The target is a phosphoesterase from Spirochaetota.

Target sequence: MKRLLIISDIHYPTRTKDSSLIKHLENLIKENDITIGCGDYVSDNIVALIETLSKNSYLVKGNMDFFERNLPEKLYIEIENLKIGIIHGSGSPLGIEGRIIRRFDTKPNIIFFGHTHIKENKNIDGISIINPGAFCDGSYCICEIDGDKIDVKFIKTSLKKLS

Starting minibinder: MKLSEKEIENFAKHVLEVSGNPGEVSENDLEDIRLFMKYVFGIDIKGDGAEFPEEAHEILMKILKEESRKRVEEKEKEYQ

The predicted pose of the binder on its target:
Amino acid sequence: MKRLLIISDIHYPTRTKDSSLIKHLENLIKENDITIGCGDYVSDNIVALIETLSKNSYLVKGNMDFFERNLPEKLYIEIENLKIGIIHGSGSPLGIEGRIIRRFDTKPNIIFFGHTHIKENKNIDGISIINPGAFCDGSYCICEIDGDKIDVKFIKTSLKKLS
Amino acid sequence: MKLSEKEIENFAKHVLEVSGNPGEVSENDLEDIRLFMKYVFGIDIKGDGAEFPEEAHEILMKILKEESRKRVEEKEKEYQ
């Protein structure tokens, strides 16, 4: 069984400079087996933080990530018996699920994505399409994978209580 | 937060692409650029609507030109 932190759209320091929220992120990374980042960290220091603190991490580049660090635009990985796609997403929120599904040549069981800042948990053509929402707003997912089964919990942290 | 000249070029390319495709961008995309200009470069963009990304790009090109000028001056000092 693997416990995953799923995060996206951190936007530090452009949408948040809340040091308590970043401290919360640090604790979340340490508490999980795997961290999946769906992009838009913005500061290279956030990527460095995730890579330094996580036991294992899979990070894709968002559209606001201009740092020179080489991050892939998409990832296709396997965790236990599940095939997982990871991609930020692009363009209008309208129809985005079809666009991100078409980015994967081999059909995944799950796609984690971001970009829209909107929490999403849908099943389309047998694929679980999951967006954790924006971390800058306090939103993230904790997932537990056991063999070919996944449990997904959406969490919204109160930003006032963290400060 | 400080960006290298290459990283500024990468951001400027993004802003230019947004400026050229206004019907394909969301309000979040525009707000992201505005906040990036404000909190990374300390620049509040005054334009709005379709003019905003073009104004941002013009400012970024001026920044890049100044960085290039400084680099040339530093190399000229090395040859003296």

All structures and binding outcomes here are computed predictions, and none has been measured.

## Trial 1

Q: Are the binder edits Glu7Gln, Phe36Asn and Tyr39Leu a gain or a loss for binding?

A: Seemingly a large loss, with no reliable placement predicted. In the parent sequence, helix 1's Glu7 meets target Phe66, Phe67 and Glu68. On helix 2, Phe36 lies against target Val42, Met64 and Phe66, and Tyr39 against target Thr14 and Lys17. Small, polar asparagine may suit Phe36's hydrophobic surroundings poorly.

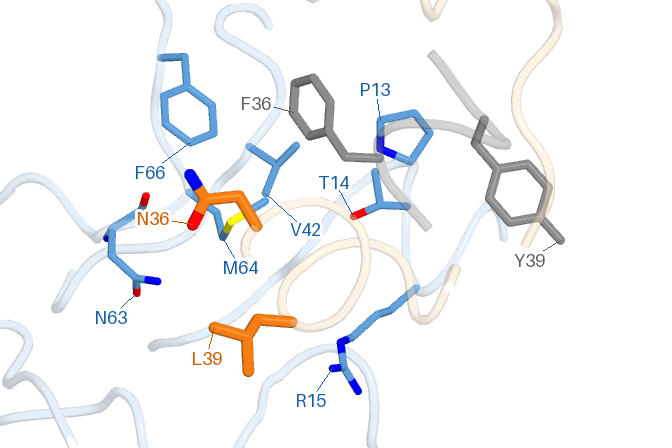
Phe36Asn and Tyr39Leu are overlaid on the parent pose near target Thr14, Val42, Met64 and Phe66, with old side chains gray, new ones orange and target residues blue. Here and below, any dashes link polar atoms that lie close in one sampled model; a bond that most other predictions lack is treated as absent in the text.

## Trial 2

Q: How would Asn10Asp, Asn28Tyr and Pro53Leu change engagement with the target?

A: They weaken predicted engagement. Helix 1's Asn10 rests on target Phe66, which aspartate only grazes, perhaps because charge is unwelcome beside that ring. On helix 2, Tyr28 keeps its backbone hydrogen bond to target Arg15 and adds packing there. Position 53, on helix 3, makes no lasting contact either way.

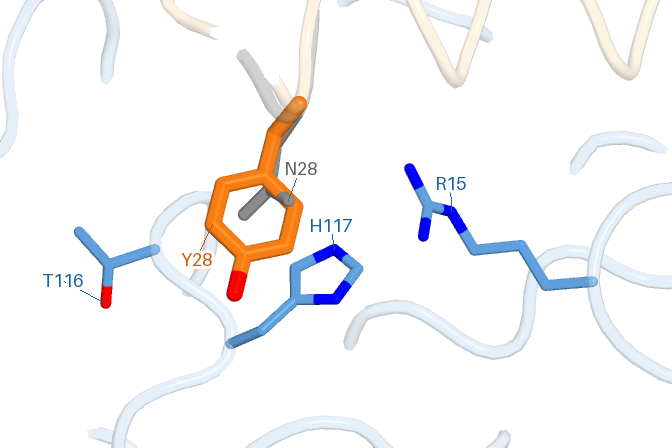
Asn28Tyr is shown with target Arg15, Thr116 and His117.

## Trial 3

Q: Would Glu7Phe and Phe36His strengthen the binder's grip?

A: No, the predicted grip is far weaker, and the binder finds no dependable position. Phenylalanine removes a charge repulsion with target Glu68 but cannot hydrogen-bond through its side chain. Histidine may be too polar for target Val42, Met64 and Phe66.

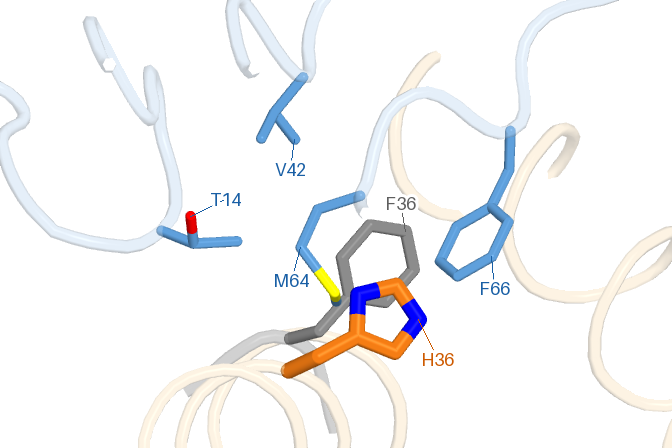
Phe36His is shown with target Val42, Met64 and Phe66.

## Trial 4

Q: Do Phe11Ser, Asn28Lys and Asp29Thr help or hurt?

A: They are predicted to hurt badly, leaving the placement uncertain. Serine removes the helix 1 ring that leans on target Phe66, and lysine could repel target Arg15. The original Asp29 only brushes target Asn63 and His115.

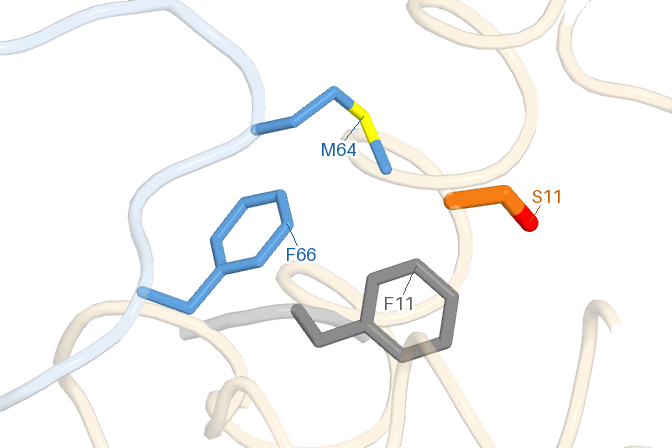
Phe11Ser is overlaid on the parent pose beside target Met64 and Phe66.

## Trial 5

Q: What do Asn28Ser and Phe36Tyr do to engagement?

A: Modelled engagement falls sharply, and no convincing complex emerges. Tyrosine's added hydroxyl may fit badly among target Val42, Met64 and Phe66, though the shorter side chain near target Arg15 could also contribute.

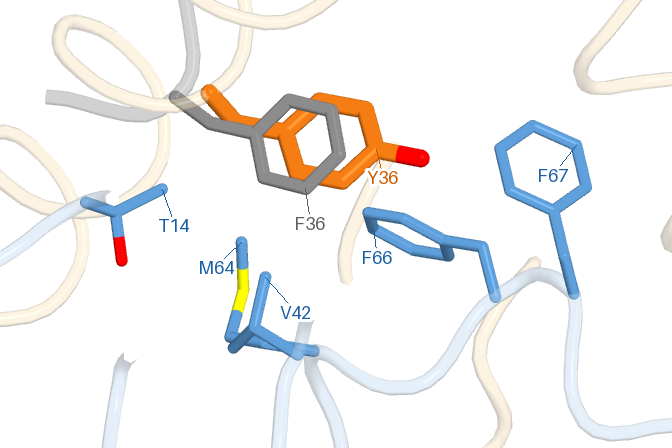
Phe36Tyr is shown with target Val42, Met64, Phe66 and Phe67.

## Trial 6

Q: Would Ser4Asn, Glu7Lys and Phe11Asp tighten the hold?

A: No, the computed hold is much weaker, with no settled arrangement. Ser4, in a loop, hardly reaches target Glu68. Lys7 could in principle pair with that glutamate, but Asp11 puts a charge where a ring met target Phe66, plausibly a greater cost.

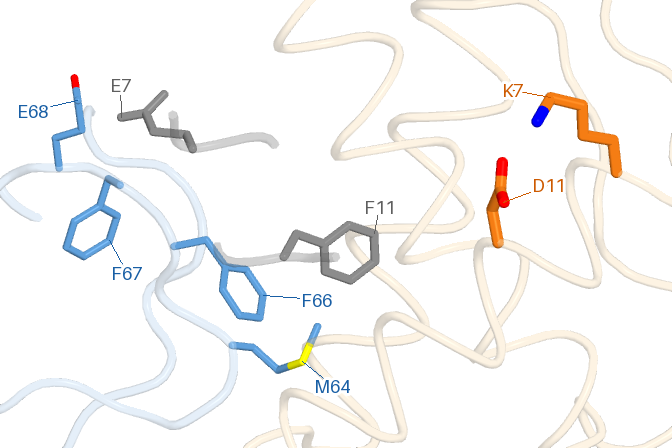
Glu7Lys and Phe11Asp are overlaid on the parent pose near target Phe66, Phe67 and Glu68.

## Trial 7

Q: Are Lys6Asn, Phe11Met and Val40Thr a gain or a loss?

A: Seemingly a heavy loss, with no trustworthy predicted placement. Asparagine removes helix 1's positive charge beside target Glu68, while methionine gives up the aromatic ring against target Phe66. Either could matter. Val40 has no stable target contact to lose.

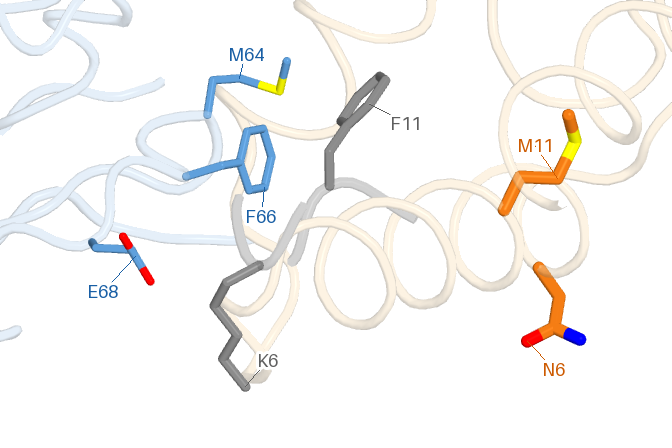
Phe11Met and Lys6Asn are overlaid on the parent pose near target Met64, Phe66 and Glu68.

## Trial 8

Q: How would Phe36Met and Pro53Leu alter engagement?

A: They strengthen predicted engagement, and this variant becomes the parent sequence. Met36 keeps target Met64 and Phe66 but lets go of Val42, and binder Asn28 gains a hydrogen bond to the target's Thr116 backbone. A flexible hydrophobic chain may let helix 2 settle better. Leu53 has no lasting target contact, though it could act through the fold.

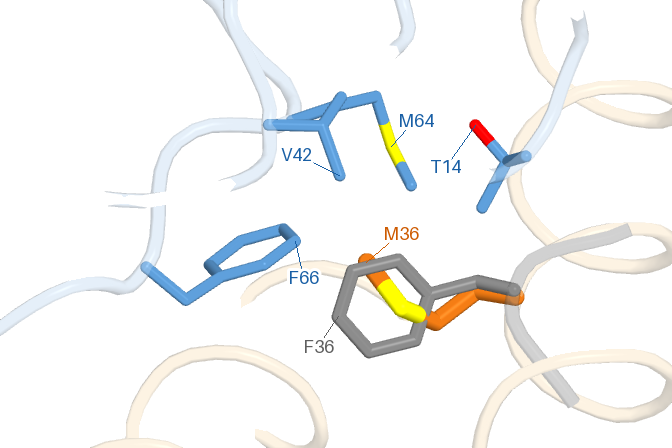
Phe36Met is shown with target Thr14, Val42, Met64 and Phe66.

## Trial 9

Q: Would Tyr39Gln, Val40Ala and Phe52Leu strengthen the grip?

A: Yes, predicted binding improves, and all three edits enter the parent sequence. Tyr39 only skims target Thr14 and Lys17 beforehand, whereas Gln39 packs against the first and hydrogen-bonds to the second, suggesting a better polar match. Ala40 gives up a faint touch on target Thr14, and position 52, on helix 3, makes no steady contact.

Elsewhere, binder Asn10 gains a hydrogen bond to the target's Phe66 backbone, Asn28 reaches target His117, and Met36 reaches target Thr14. Met1 leaves target Ser43, and Glu7 loses both its hydrogen bond and its repulsion with target Glu68. No edit can be credited alone.

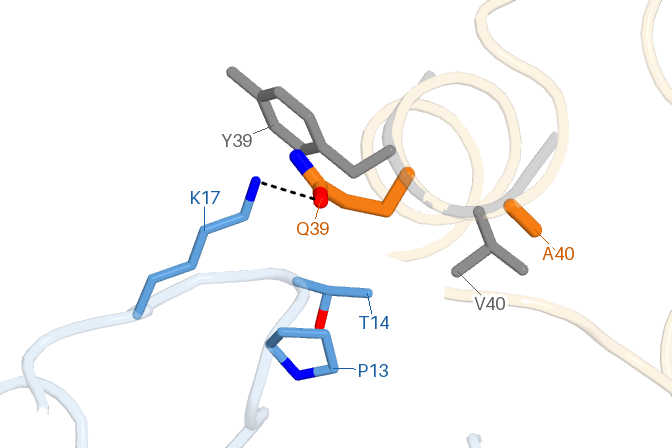
Tyr39Gln and Val40Ala are shown with target Pro13, Thr14 and Lys17.

## Trial 10

Q: Do Lys6Val, Glu7Thr and Asn28Leu add to binding or subtract from it?

A: They are expected to subtract a great deal, and the binder's position becomes unclear. Leucine's side chain cannot reproduce Asn28's hydrogen bond to target Thr116. Valine and threonine, both poor helix formers, replace longer chains that reach target Phe66, Phe67 and Glu68.

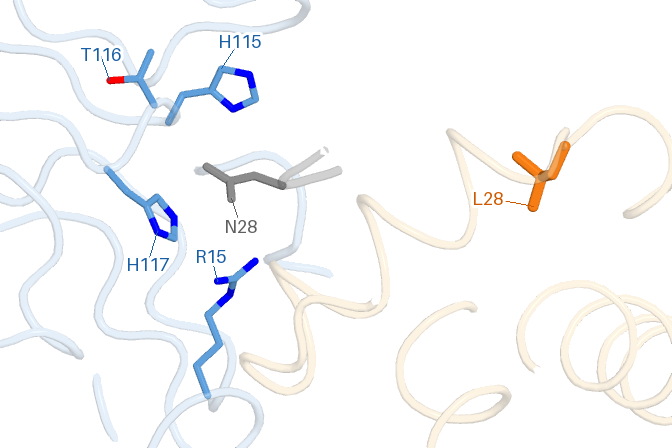
Asn28Leu is overlaid on the parent pose near target Arg15, Thr116 and His117.

## Trial 11

Q: How do Ser26Ala and Leu35Met affect engagement?

A: They weaken it in the prediction. Loop position 26 stays in only light contact around target Pro93 and His115. Leu35 covers target Thr14 and Arg15, but methionine keeps only Thr14, and binder Asn28 slips off target His117. Branched leucine may fill this spot better.

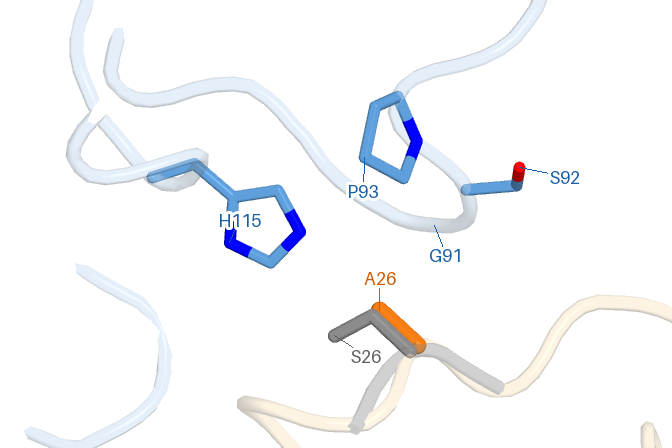
Ser26Ala is shown with target Gly91, Ser92, Pro93 and His115.

## Trial 12

Q: Would Phe11Tyr, His14Met and Asn28Ser firm up the grip?

A: No, the modelled grip is far weaker. Tyr11 still meets target Phe66, as does Met14, which trades target Asn63 for Met64. Ser28 hydrogen-bonds to target Arg15 but abandons Thr116 and His117, so those new bonds may be a poor exchange.

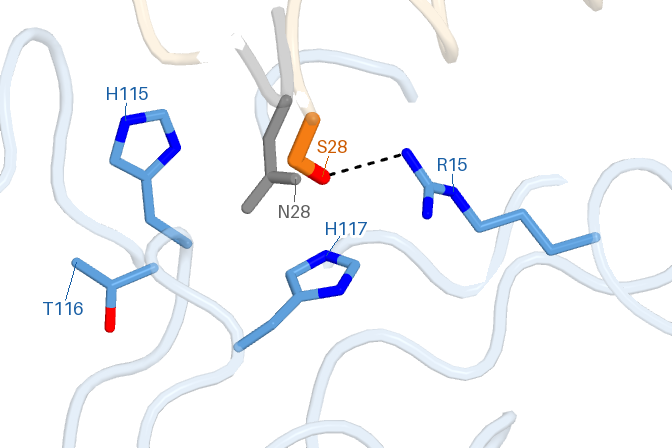
Asn28Ser is shown with target Arg15, Thr116 and His117.

## Trial 13

Q: Are Phe11Leu and Glu24Arg a gain or a loss?

A: Seemingly a loss in predicted binding. Leu11 retains contact with target Phe66, and loop position 24 keeps its backbone bond to target Ser92. However, Arg24 brings positive charge near target Arg99, a likely repulsion, and binder Asn28 loses target His117.

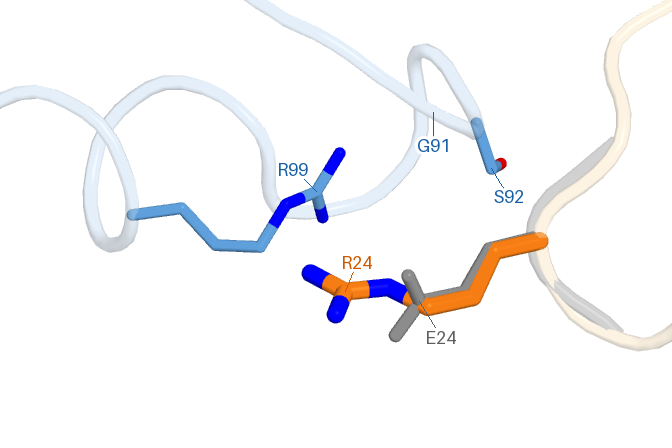
Glu24Arg is shown with target Gly91, Ser92 and Arg99.

## Trial 14

Q: How would Lys6Glu, Ser26Glu and Asn28Glu change engagement?

A: Computed engagement drops steeply. Glu6 sets a like charge beside target Glu68. Glu28 exchanges target Thr116 and His117 for a bond from its backbone to Arg15, and binder Glu24 releases target Ser92. These costs apparently outweigh Glu26's new packing on target Ser92 and Pro93, and Ser4's new hydrogen bond to target Glu68.

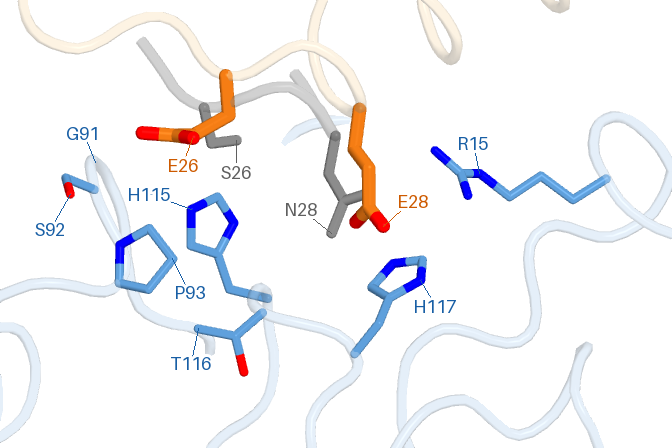
Asn28Glu and Ser26Glu are shown with target Arg15, Ser92, Pro93, Thr116 and His117.

## Trial 15

Q: Would Asn28Asp and Ile33Leu strengthen the hold?

A: No, they weaken the predicted hold. Leu33, on helix 2, makes fuller contact with target Met64, but Asp28 merely grazes target Arg15 and Thr116, and binder Glu24 loses its bond to target Ser92. Aspartate lacks asparagine's hydrogen-bond donor, which may explain the lost link to Thr116.

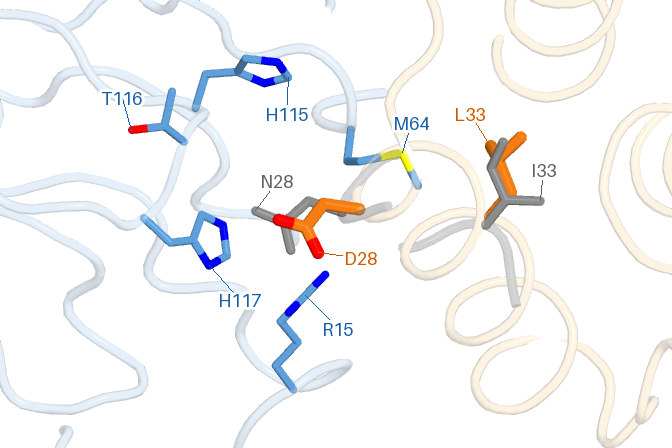
Asn28Asp and Ile33Leu are shown with target Arg15, Met64, Thr116 and His117.

## Trial 16

Q: Do Phe11Val and Asp29Ser help or hurt?

A: They are expected to hurt greatly, and no secure placement appears. Asp29 only brushes target Gly91 and His115, so suspicion falls more on valine, which may be too short to cover target Phe66.

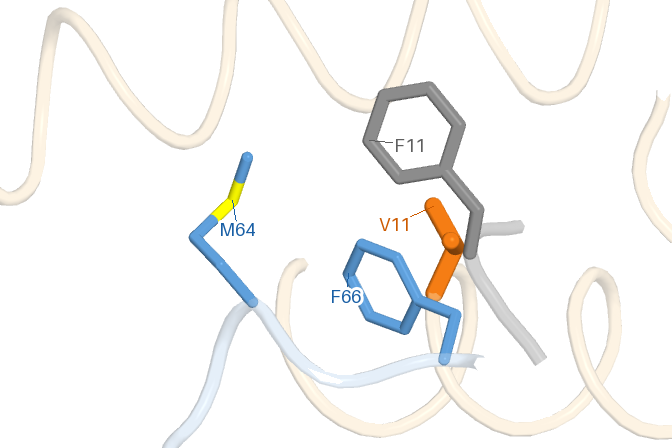
Phe11Val is shown with target Met64 and Phe66.

## Trial 17

Q: What do Asn10Gln and Asp32Phe do to engagement?

A: They weaken predicted engagement severely, leaving no credible complex. Phenylalanine removes the repulsion between helix 2's Asp32 and target Asp40, but also forfeits the salt bridge to target Arg15 and adds bulk beside Met64. Longer glutamine may miss Asn10's bond to the target's Phe66 backbone.

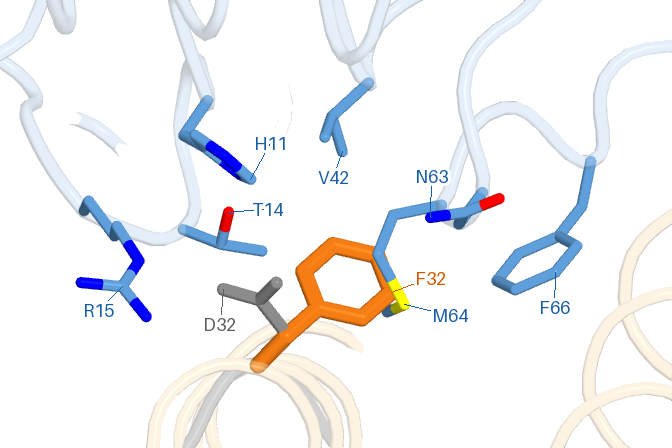
Asp32Phe is overlaid on the parent pose near target Arg15, Met64 and Phe66.

## What the predictions favor

The best design comes from trial 9 and carries Phe36Met, Tyr39Gln, Val40Ala, Phe52Leu and Pro53Leu. It is predicted to bind far better than the start, with a confidently modelled interface.

Final sequence: MKLSEKEIENFAKHVLEVSGNPGEVSENDLEDIRLMMKQAFGIDIKGDGAELLEEAHEILMKILKEESRKRVEEKEKEYQ

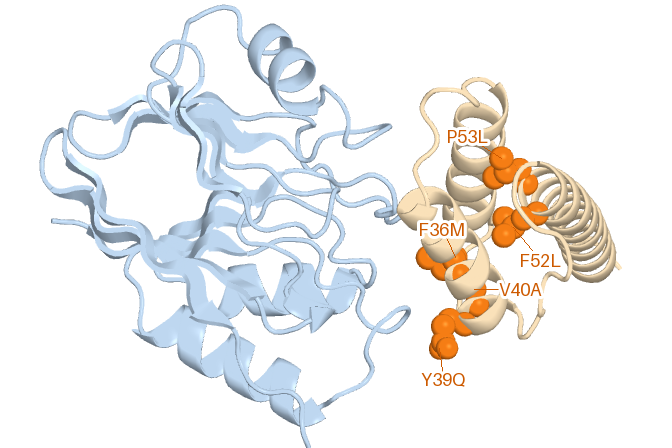
The whole final complex shows the target in pale blue and the binder in pale orange, with changed side chains as orange spheres.

Because the edits come in groups, preferences at single positions are inferences. The predictions favor surrounding target Phe66 with binder Glu7, Asn10, Phe11, His14 and Met36. Position 11 appears to want phenylalanine, and position 36 a flexible hydrophobic chain that also reaches target Met64. Binder Leu35 supplies branched packing against target Thr14 and Arg15.

Around that core, the predictions favor well-matched polar groups: binder Asn10 for the target's Phe66 backbone, Asn28 for target Thr116 and His117, Asp32 for target Arg15, and Gln39 for target Lys17. The binder's Glu24 backbone also holds target Ser92.

They disfavor polar side chains at binder position 36, replacing Phe11 or Asn28, removing Asp32's salt bridge, and adding like charges beside target Glu68 or Arg99.